Scientist: The target is heat shock protein 15: MRIDKYLWCVRYYKTRNIATEACKKGHIRINGEAAKASKEVFPQDKIQIRKDQITYEIVVNDLPESRVGAKLVDLYRTDNTPPEAFEQAQAQQQAQEYYRKKGEGRPTKKDRRELEQFLENE

The starting nanobody is: EVQLVESGGGLVQPGGSLTLSCAASGSNLNSYLLAWYRQAPGKKRELVAGISYDDETDYADSVKGRFTISRDNAKNSVYLQMNSLRAEDTAVYYCAVVLNGERNELHWGQGTLVTVSS

Folding the sequences together gives this model.
Amino acid sequence: MRIDKYLWCVRYYKTRNIATEACKKGHIRINGEAAKASKEVFPQDKIQIRKDQITYEIVVNDLPESRVGAKLVDLYRTDNTPPEAFEQAQAQQQAQEYYRKKGEGRPTKKDRRELEQFLENE
Amino acid sequence: EVQLVESGGGLVQPGGSLTLSCAASGSNLNSYLLAWYRQAPGKKRELVAGISYDDETDYADSVKGRFTISRDNAKNSVYLQMNSLRAEDTAVYYCAVVLNGERNELHWGQGTLVTVSS
Repeated sequence: MRIDKYLWCVRYYKTRNIATEACKKGHIRINGEAAKASKEVFPQDKIQIRKDQITYEIVVNDLPESRVGAKLVDLYRTDNTPPEAFEQAQAQQQAQEYYRKKGEGRPTKKDRRELEQFLENE
Repeated sequence: EVQLVESGGGLVQPGGSLTLSCAASGSNLNSYLLAWYRQAPGKKRELVAGISYDDETDYADSVKGRFTISRDNAKNSVYLQMNSLRAEDTAVYYCAVVLNGERNELHWGQGTLVTVSS
């Protein structure tokens, strides 16, 4: 199974096209090596996914046949992402210049796709 | 903590049917992802079927249309109905719980042997 299809099946990306583009941008590594979208994945492969300032670290359990329901994804992958990756990404976003305006409150506007994409990831 | 006991395995002819049962004790299964796996001699353990806490299911292509996973929360049990059995279905079948609190944590039963032979 191609890595771009796999990542879409286990719901890291909304569409296969987005998963394919992530591979082209060098955001995906299999066993430490940058992966082309057509690279095949196998059970026990370790995958790194750079998305929204988080580096997800997953292990392939089994290969799904099609896009998996959100409640079933744990059959097909294990998420080993260190908790500090999420904390560091959040701290970096909060430290961004968006909040220099002090007292604007949090979402004064829906601001950037990163925040929406981050929430969309789950 | 969770104890799983598979039953219902045995010898069956090709084209036959068999129902596997898995009973749990020590914990309630109502909120967990449940699955059946199998391991044939000389092969890796493979996913056969999975069922979510709200009855969404997924199946391996090799068993789609022939096997049905179900759960009975009142009996704290999961089942695998196997129809149209083939020689390649011969394996030890394992019931498993995927725990919500820890990544990659699976609790396995001891397995039940299914032999499909004429």

How does it sit?

Colleague: Structures and outcomes here are all computed predictions, not measurements. Numbering is sequential along each chain, rather than by an antibody scheme. The binder's Leu33 and Leu47 cover a patch formed by target Leu72, Asp74, Leu75 and Tyr76. In CDR2, Ser52 meets target Leu72, Tyr53 and Asp54 meet target Lys71, and Asp58 reaches target Tyr76. At the edges, binder Asp61 lies against target Glu65, and binder Asn104 against target Thr78.

Scientist: What is your best estimate: do S52H and N104R strengthen, weaken or preserve binding?

Colleague: They weaken it, by this estimate. In CDR2, His52 contacts target Lys71 where serine met Leu72. In CDR3, Arg104 trades target Thr78 for a salt bridge with Asp74, but also approaches the positive Arg77, which may offset that attraction.

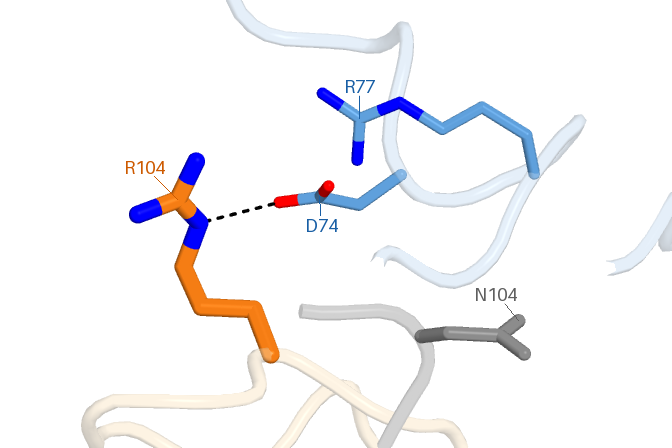
N104R near target Asp74 and Arg77, with the old binder laid onto the new pose, the old side chain gray, the new orange and target residues blue. Here and below, any dashes link polar atoms that lie close in one sampled model; the description keeps to bonds found in a majority of the models.

Scientist: How does a candidate with D58W and R103D compare with the running best?

Colleague: It probably underperforms by a wide margin. Binder Asp58 hydrogen-bonds to target Tyr76, and Arg103 grazes target Thr78 and Asn80. The replacements leave no reliable pose, so contacts cannot explain the drop.

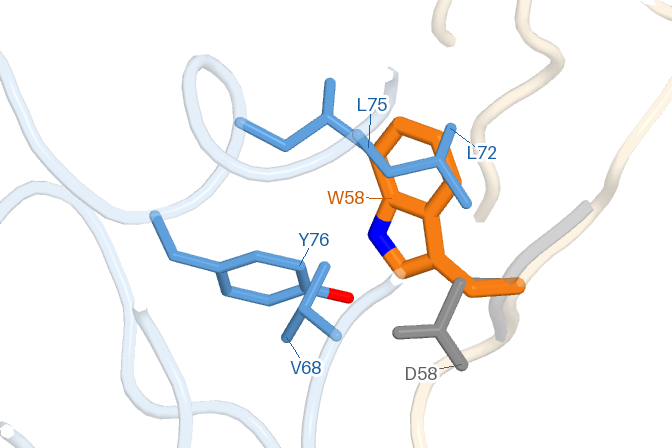
D58W laid onto the earlier pose, near target Val68, Leu72, Leu75 and Tyr76.

Scientist: Could D58L and N100V boost binding?

Colleague: Yes, they likely do, and both enter the running best. Leu58 exchanges the hydrogen bond to target Tyr76 for packing against Leu72, plausibly a better match for this greasy patch. In CDR3, Val100 skims target Asp74, Val98 gains target Leu75, and the Glu102 backbone bonds to target Asn80. Neither edit can take sole credit.

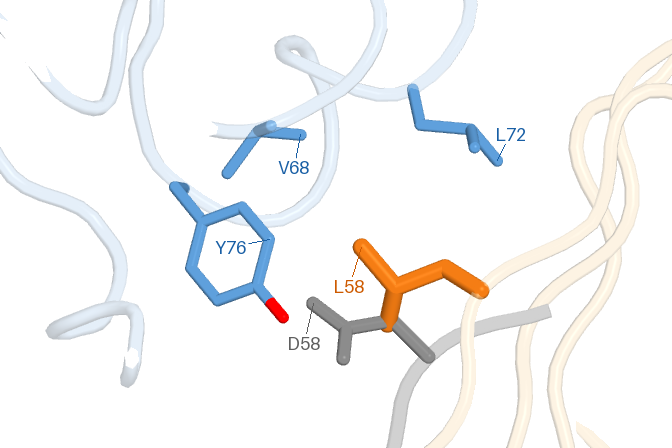
D58L beside target Val68, Leu72 and Tyr76.

Scientist: Would you expect L33Y and G50D to strengthen, weaken or preserve binding?

Colleague: Weaken it greatly, by this estimate. Leu33 in CDR1 rests on target Leu72, Asp74 and Leu75, and Gly50 in CDR2 lies near both leucines. The candidate cannot be placed confidently, but extra bulk or a buried charge may disrupt that fit.

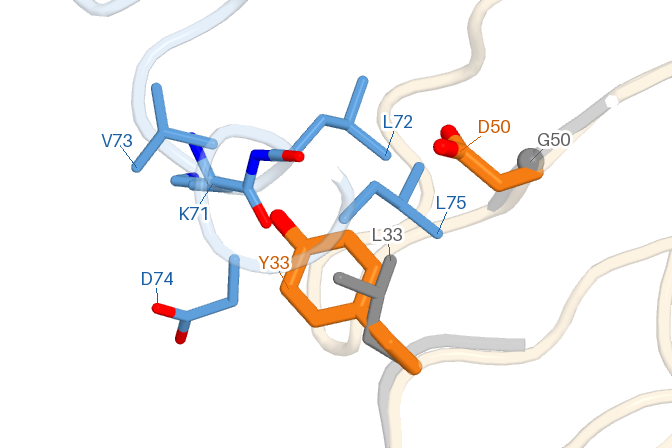
L33Y and G50D laid onto the earlier pose, near target Leu72, Asp74 and Leu75.

Scientist: Evaluate V98K and E102L against the running best.

Colleague: They probably match it, so neither is kept. Binder Lys98 gives up packing on target Leu75 for hydrogen bonds to Thr78 and the backbone of Asp74 and Arg77. Binder Leu102 trades target Asn80 for Asp79 and Phe86. Meanwhile binder Asn104 loses its bonds to the Asp74 and Arg77 backbone, so the lysine may merely replace existing interactions.

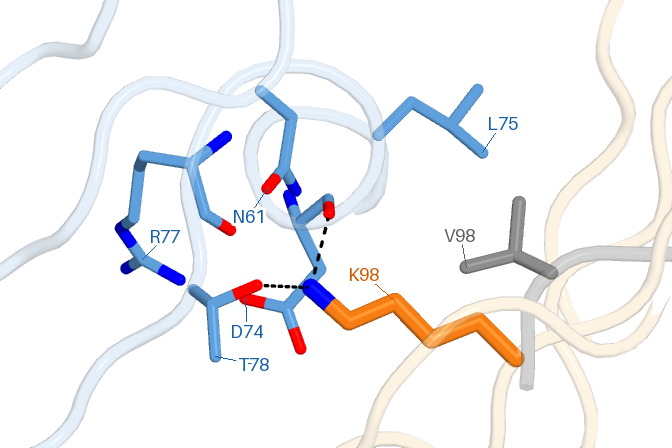
V98K among target Asn61, Asp74, Leu75, Arg77 and Thr78.

Scientist: Could E102Y and R103W raise affinity?

Colleague: No, they likely reduce it sharply. In CDR3, Tyr102 lies against target Asn80 and Pro83 without the former backbone bond, and Trp103 meets target Asn80 where arginine met Gln44. Binder Val98 loses target Leu75 and binder Asn104 loses hydrogen bonds, suggesting that the rings pull the loop out of position.

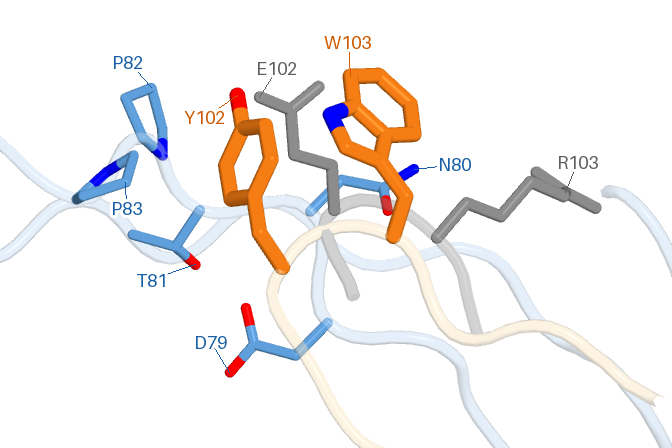
E102Y and R103W near target Asn80 and Pro83, with the old binder laid onto the new pose.

Scientist: What is your estimate for G50I and S52D?

Colleague: Much weaker predicted binding. In the running best, Gly50 sits close to target Leu72 and Leu75, and Ser52 fits against target Lys71 and Leu72. No dependable pose emerges afterward. Isoleucine may crowd the site, or aspartate may be costly to bury beside leucine.

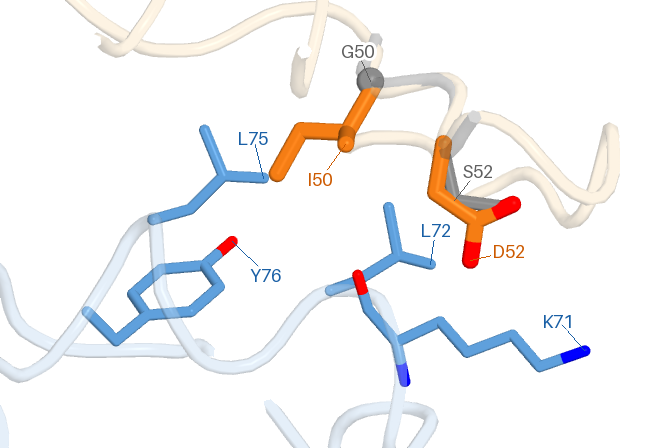
S52D and G50I laid onto the earlier pose, near target Lys71, Leu72, Leu75 and Tyr76.

Scientist: How do L58G and N104D compare with the running best?

Colleague: They probably fall far below it. Glycine removes the side chain covering target Leu72. Binder Asn104 hydrogen-bonds with target Asn61, Asp74, Arg77 and Thr78, and aspartate lacks its side-chain hydrogen-bond donor. Either loss could matter, though the new pose is too uncertain to tell.

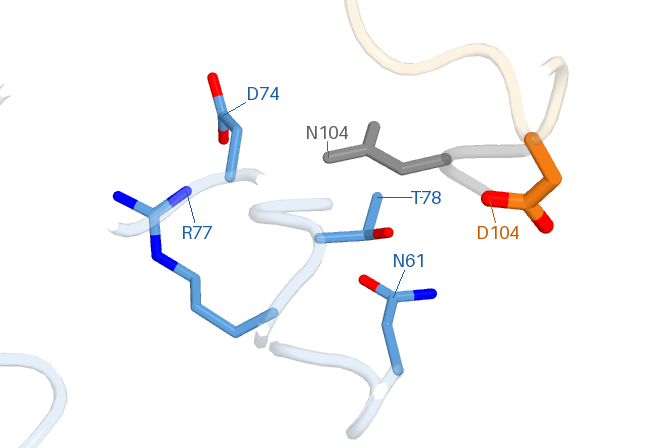
N104D laid onto the earlier pose, near target Asn61, Asp74, Arg77 and Thr78.

Scientist: Could E56I and R103S improve binding?

Colleague: No, they likely reduce it severely. Beforehand, Glu56 in CDR2 leans on target Leu72, and Arg103 in CDR3 on target Gln44. The candidate has no trustworthy placement, leaving the cause unresolved.

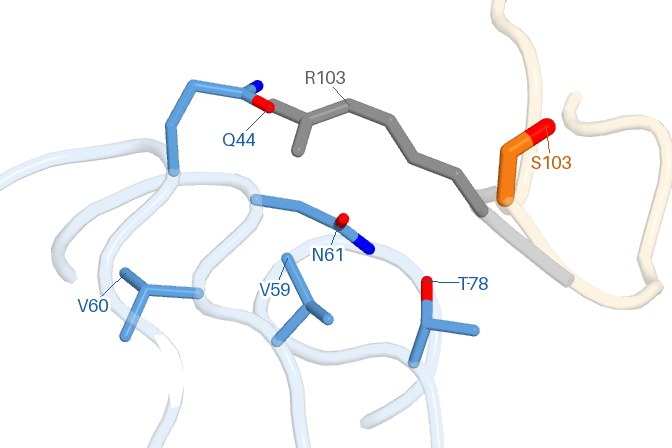
R103S near target Gln44, Asn61 and Thr78.

Scientist: Do L33I and R103T strengthen, weaken or preserve binding?

Colleague: They strengthen it, by this estimate, and both join the running best. Ile33 keeps target Leu72 and Leu75 but releases Asp74, which binder Val98 picks up. Thr103 leaves target Gln44 and only brushes Asn61 and Thr78. These beta-branched side chains may help the loops settle, though the contacts offer no clear explanation.

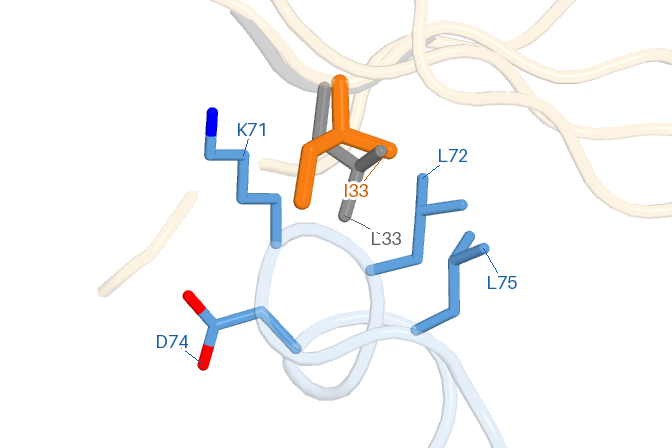
L33I beside target Lys71, Leu72, Asp74 and Leu75.

Scientist: Evaluate the candidate carrying E102R and N104K.

Colleague: It probably underperforms the running best. Binder Arg102 swaps the backbone bond to target Asn80 for contact with Phe86. Binder Lys104 still bonds to the backbone of target Asp74 and Arg77, but loses asparagine's other hydrogen bonds. Lysine can donate such bonds, yet may fit this site less well than a compact amide.

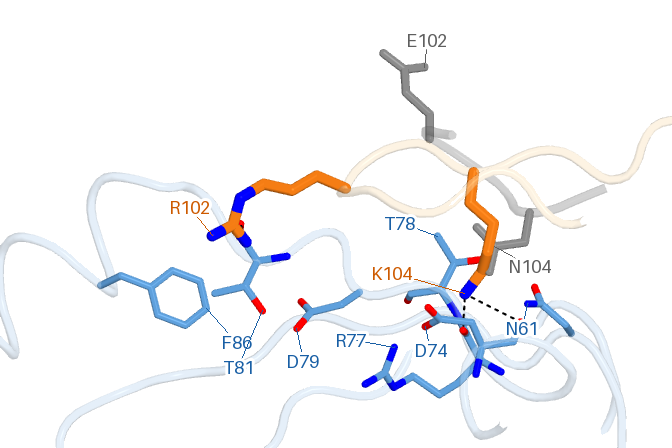
N104K and E102R near target Asp74, Arg77, Thr78 and Phe86.

Scientist: Could V98L and L99D boost affinity?

Colleague: No, they likely lower it. Binder Leu98 retains target Asp74 but loses Leu75, while position 99 makes no lasting contact before or after. Binder Glu102 and Asn104 also lose hydrogen bonds, which hints at a shift in CDR3.

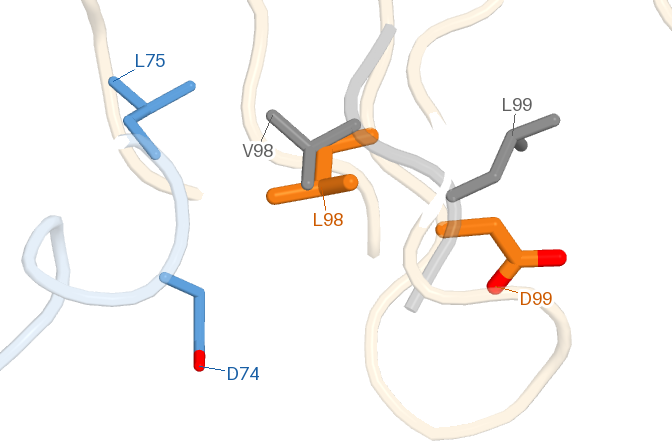
V98L and L99D with target Asp74 and Leu75.

Scientist: What would you estimate for L99D paired with L106F?

Colleague: Binding is predicted to weaken. Asp99 again stays off the target. Binder Phe106 reaches target Asn61 and Leu75, where leucine had no stable contact, but binder Val98 loses its packing and Glu102 its backbone bond. The ring may displace Val98, although L99D, shared with the previous candidate, could also be responsible.

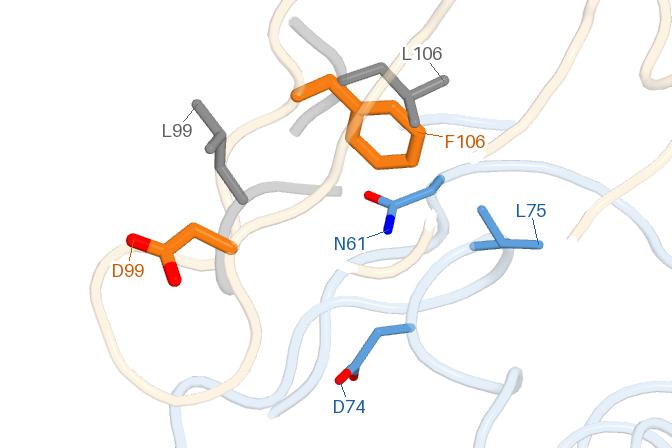
L106F and L99D near target Asn61, Asp74 and Leu75, with the old binder laid onto the new pose.

Scientist: How do A35Y and T103Q fare against the running best?

Colleague: Probably far worse. Ala35 in CDR1 lightly touches target Leu75, as binder Thr103 does target Asn61 and Thr78. Tyrosine may be too large for alanine's space, but without a credible new pose that remains a guess.

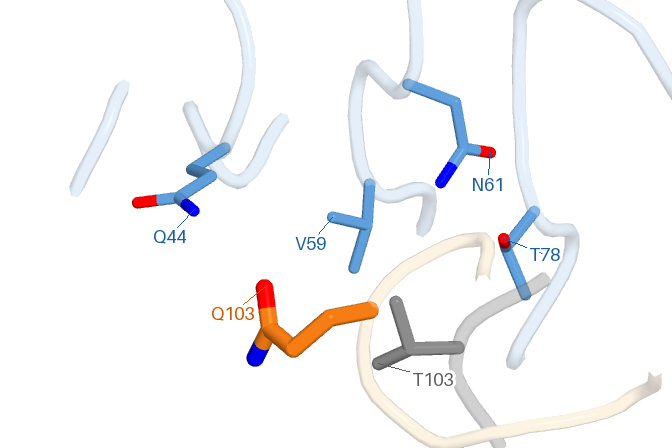
T103Q laid onto the earlier pose, near target Gln44, Val59, Asn61 and Thr78.

Scientist: Could Y53S and E102R tighten binding?

Colleague: No, it likely stays level, and the running best stands. Ser53 gives up only a glancing contact with target Lys71. Arg102 keeps the bond to target Asn80, which uses the binder's backbone and may therefore tolerate the charge reversal.

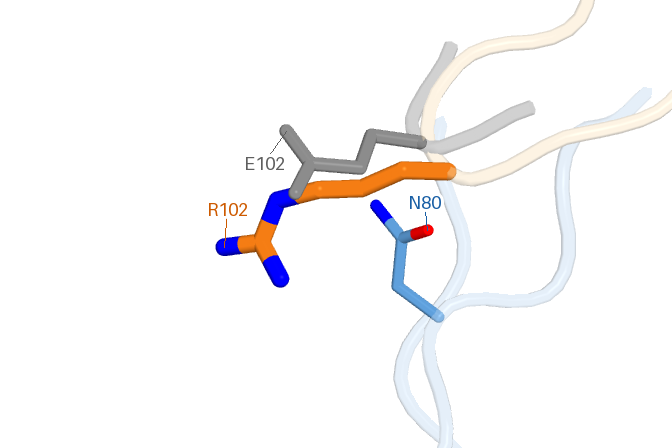
E102R beside target Asn80.

Scientist: Would I51L and E56G strengthen, weaken or preserve binding?

Colleague: Weaken it substantially, by this estimate. Binder position 51 grazes target Leu72 either way, while Gly56 loses most of glutamate's packing there. That loss, or a more flexible CDR2, may be the cause, but I51L cannot be ruled out.

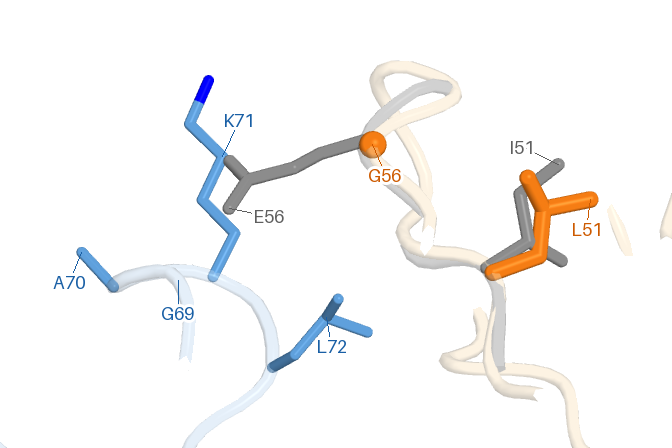
E56G and I51L near target Gly69, Ala70, Lys71 and Leu72.

Scientist: Evaluate L58I and N104D against the running best.

Colleague: They probably underperform it heavily. Binder Ile58 keeps target Leu72 and adds Val68 and Tyr76. However, binder Asp104 loses the hydrogen-bond network and puts a negative charge beside target Asp74. Both candidates containing N104D fare very poorly, which implicates it without isolating it.

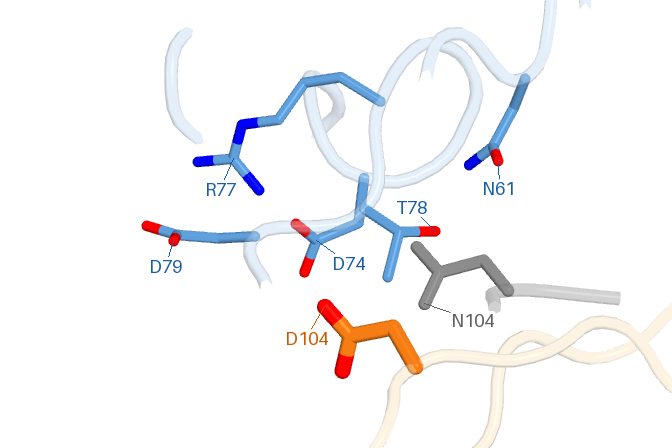
N104D among target Asn61, Asp74, Arg77, Thr78 and Asp79.

Scientist: Which design is best overall?

Colleague: The one carrying L33I, D58L, N100V and R103T, which has a confidently modelled interface and is predicted to bind far better than the start: EVQLVESGGGLVQPGGSLTLSCAASGSNLNSYILAWYRQAPGKKRELVAGISYDDETLYADSVKGRFTISRDNAKNSVYLQMNSLRAEDTAVYYCAVVLVGETNELHWGQGTLVTVSS

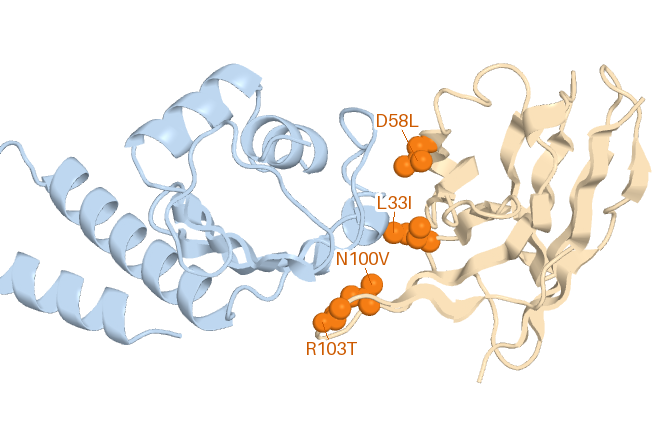
The whole final complex, with the target pale blue, the binder pale orange and side chains that differ from the start as orange spheres.

Scientist: What does this target want from a binder?

Colleague: The predictions favor aliphatic side chains over target Leu72 and Leu75, supplied by binder Ile33, Leu58 and Val98, with framework Leu47 against target Tyr76. Around that patch, binder Ser52 and Glu56 add packing, and Asp54 forms a salt bridge with target Lys71. In CDR3, they favor a neutral amide at 104, bonding to target Asp74, Arg77 and Thr78, and a backbone at 102 that reaches target Asn80.

Because the edits come in pairs, individual blame is tentative. Still, the predictions argue against enlarging binder Ala35 or Gly50, putting glycine at 56 or 58, placing either charge at 104, or adding aromatic bulk to CDR3 at the expense of its existing contacts.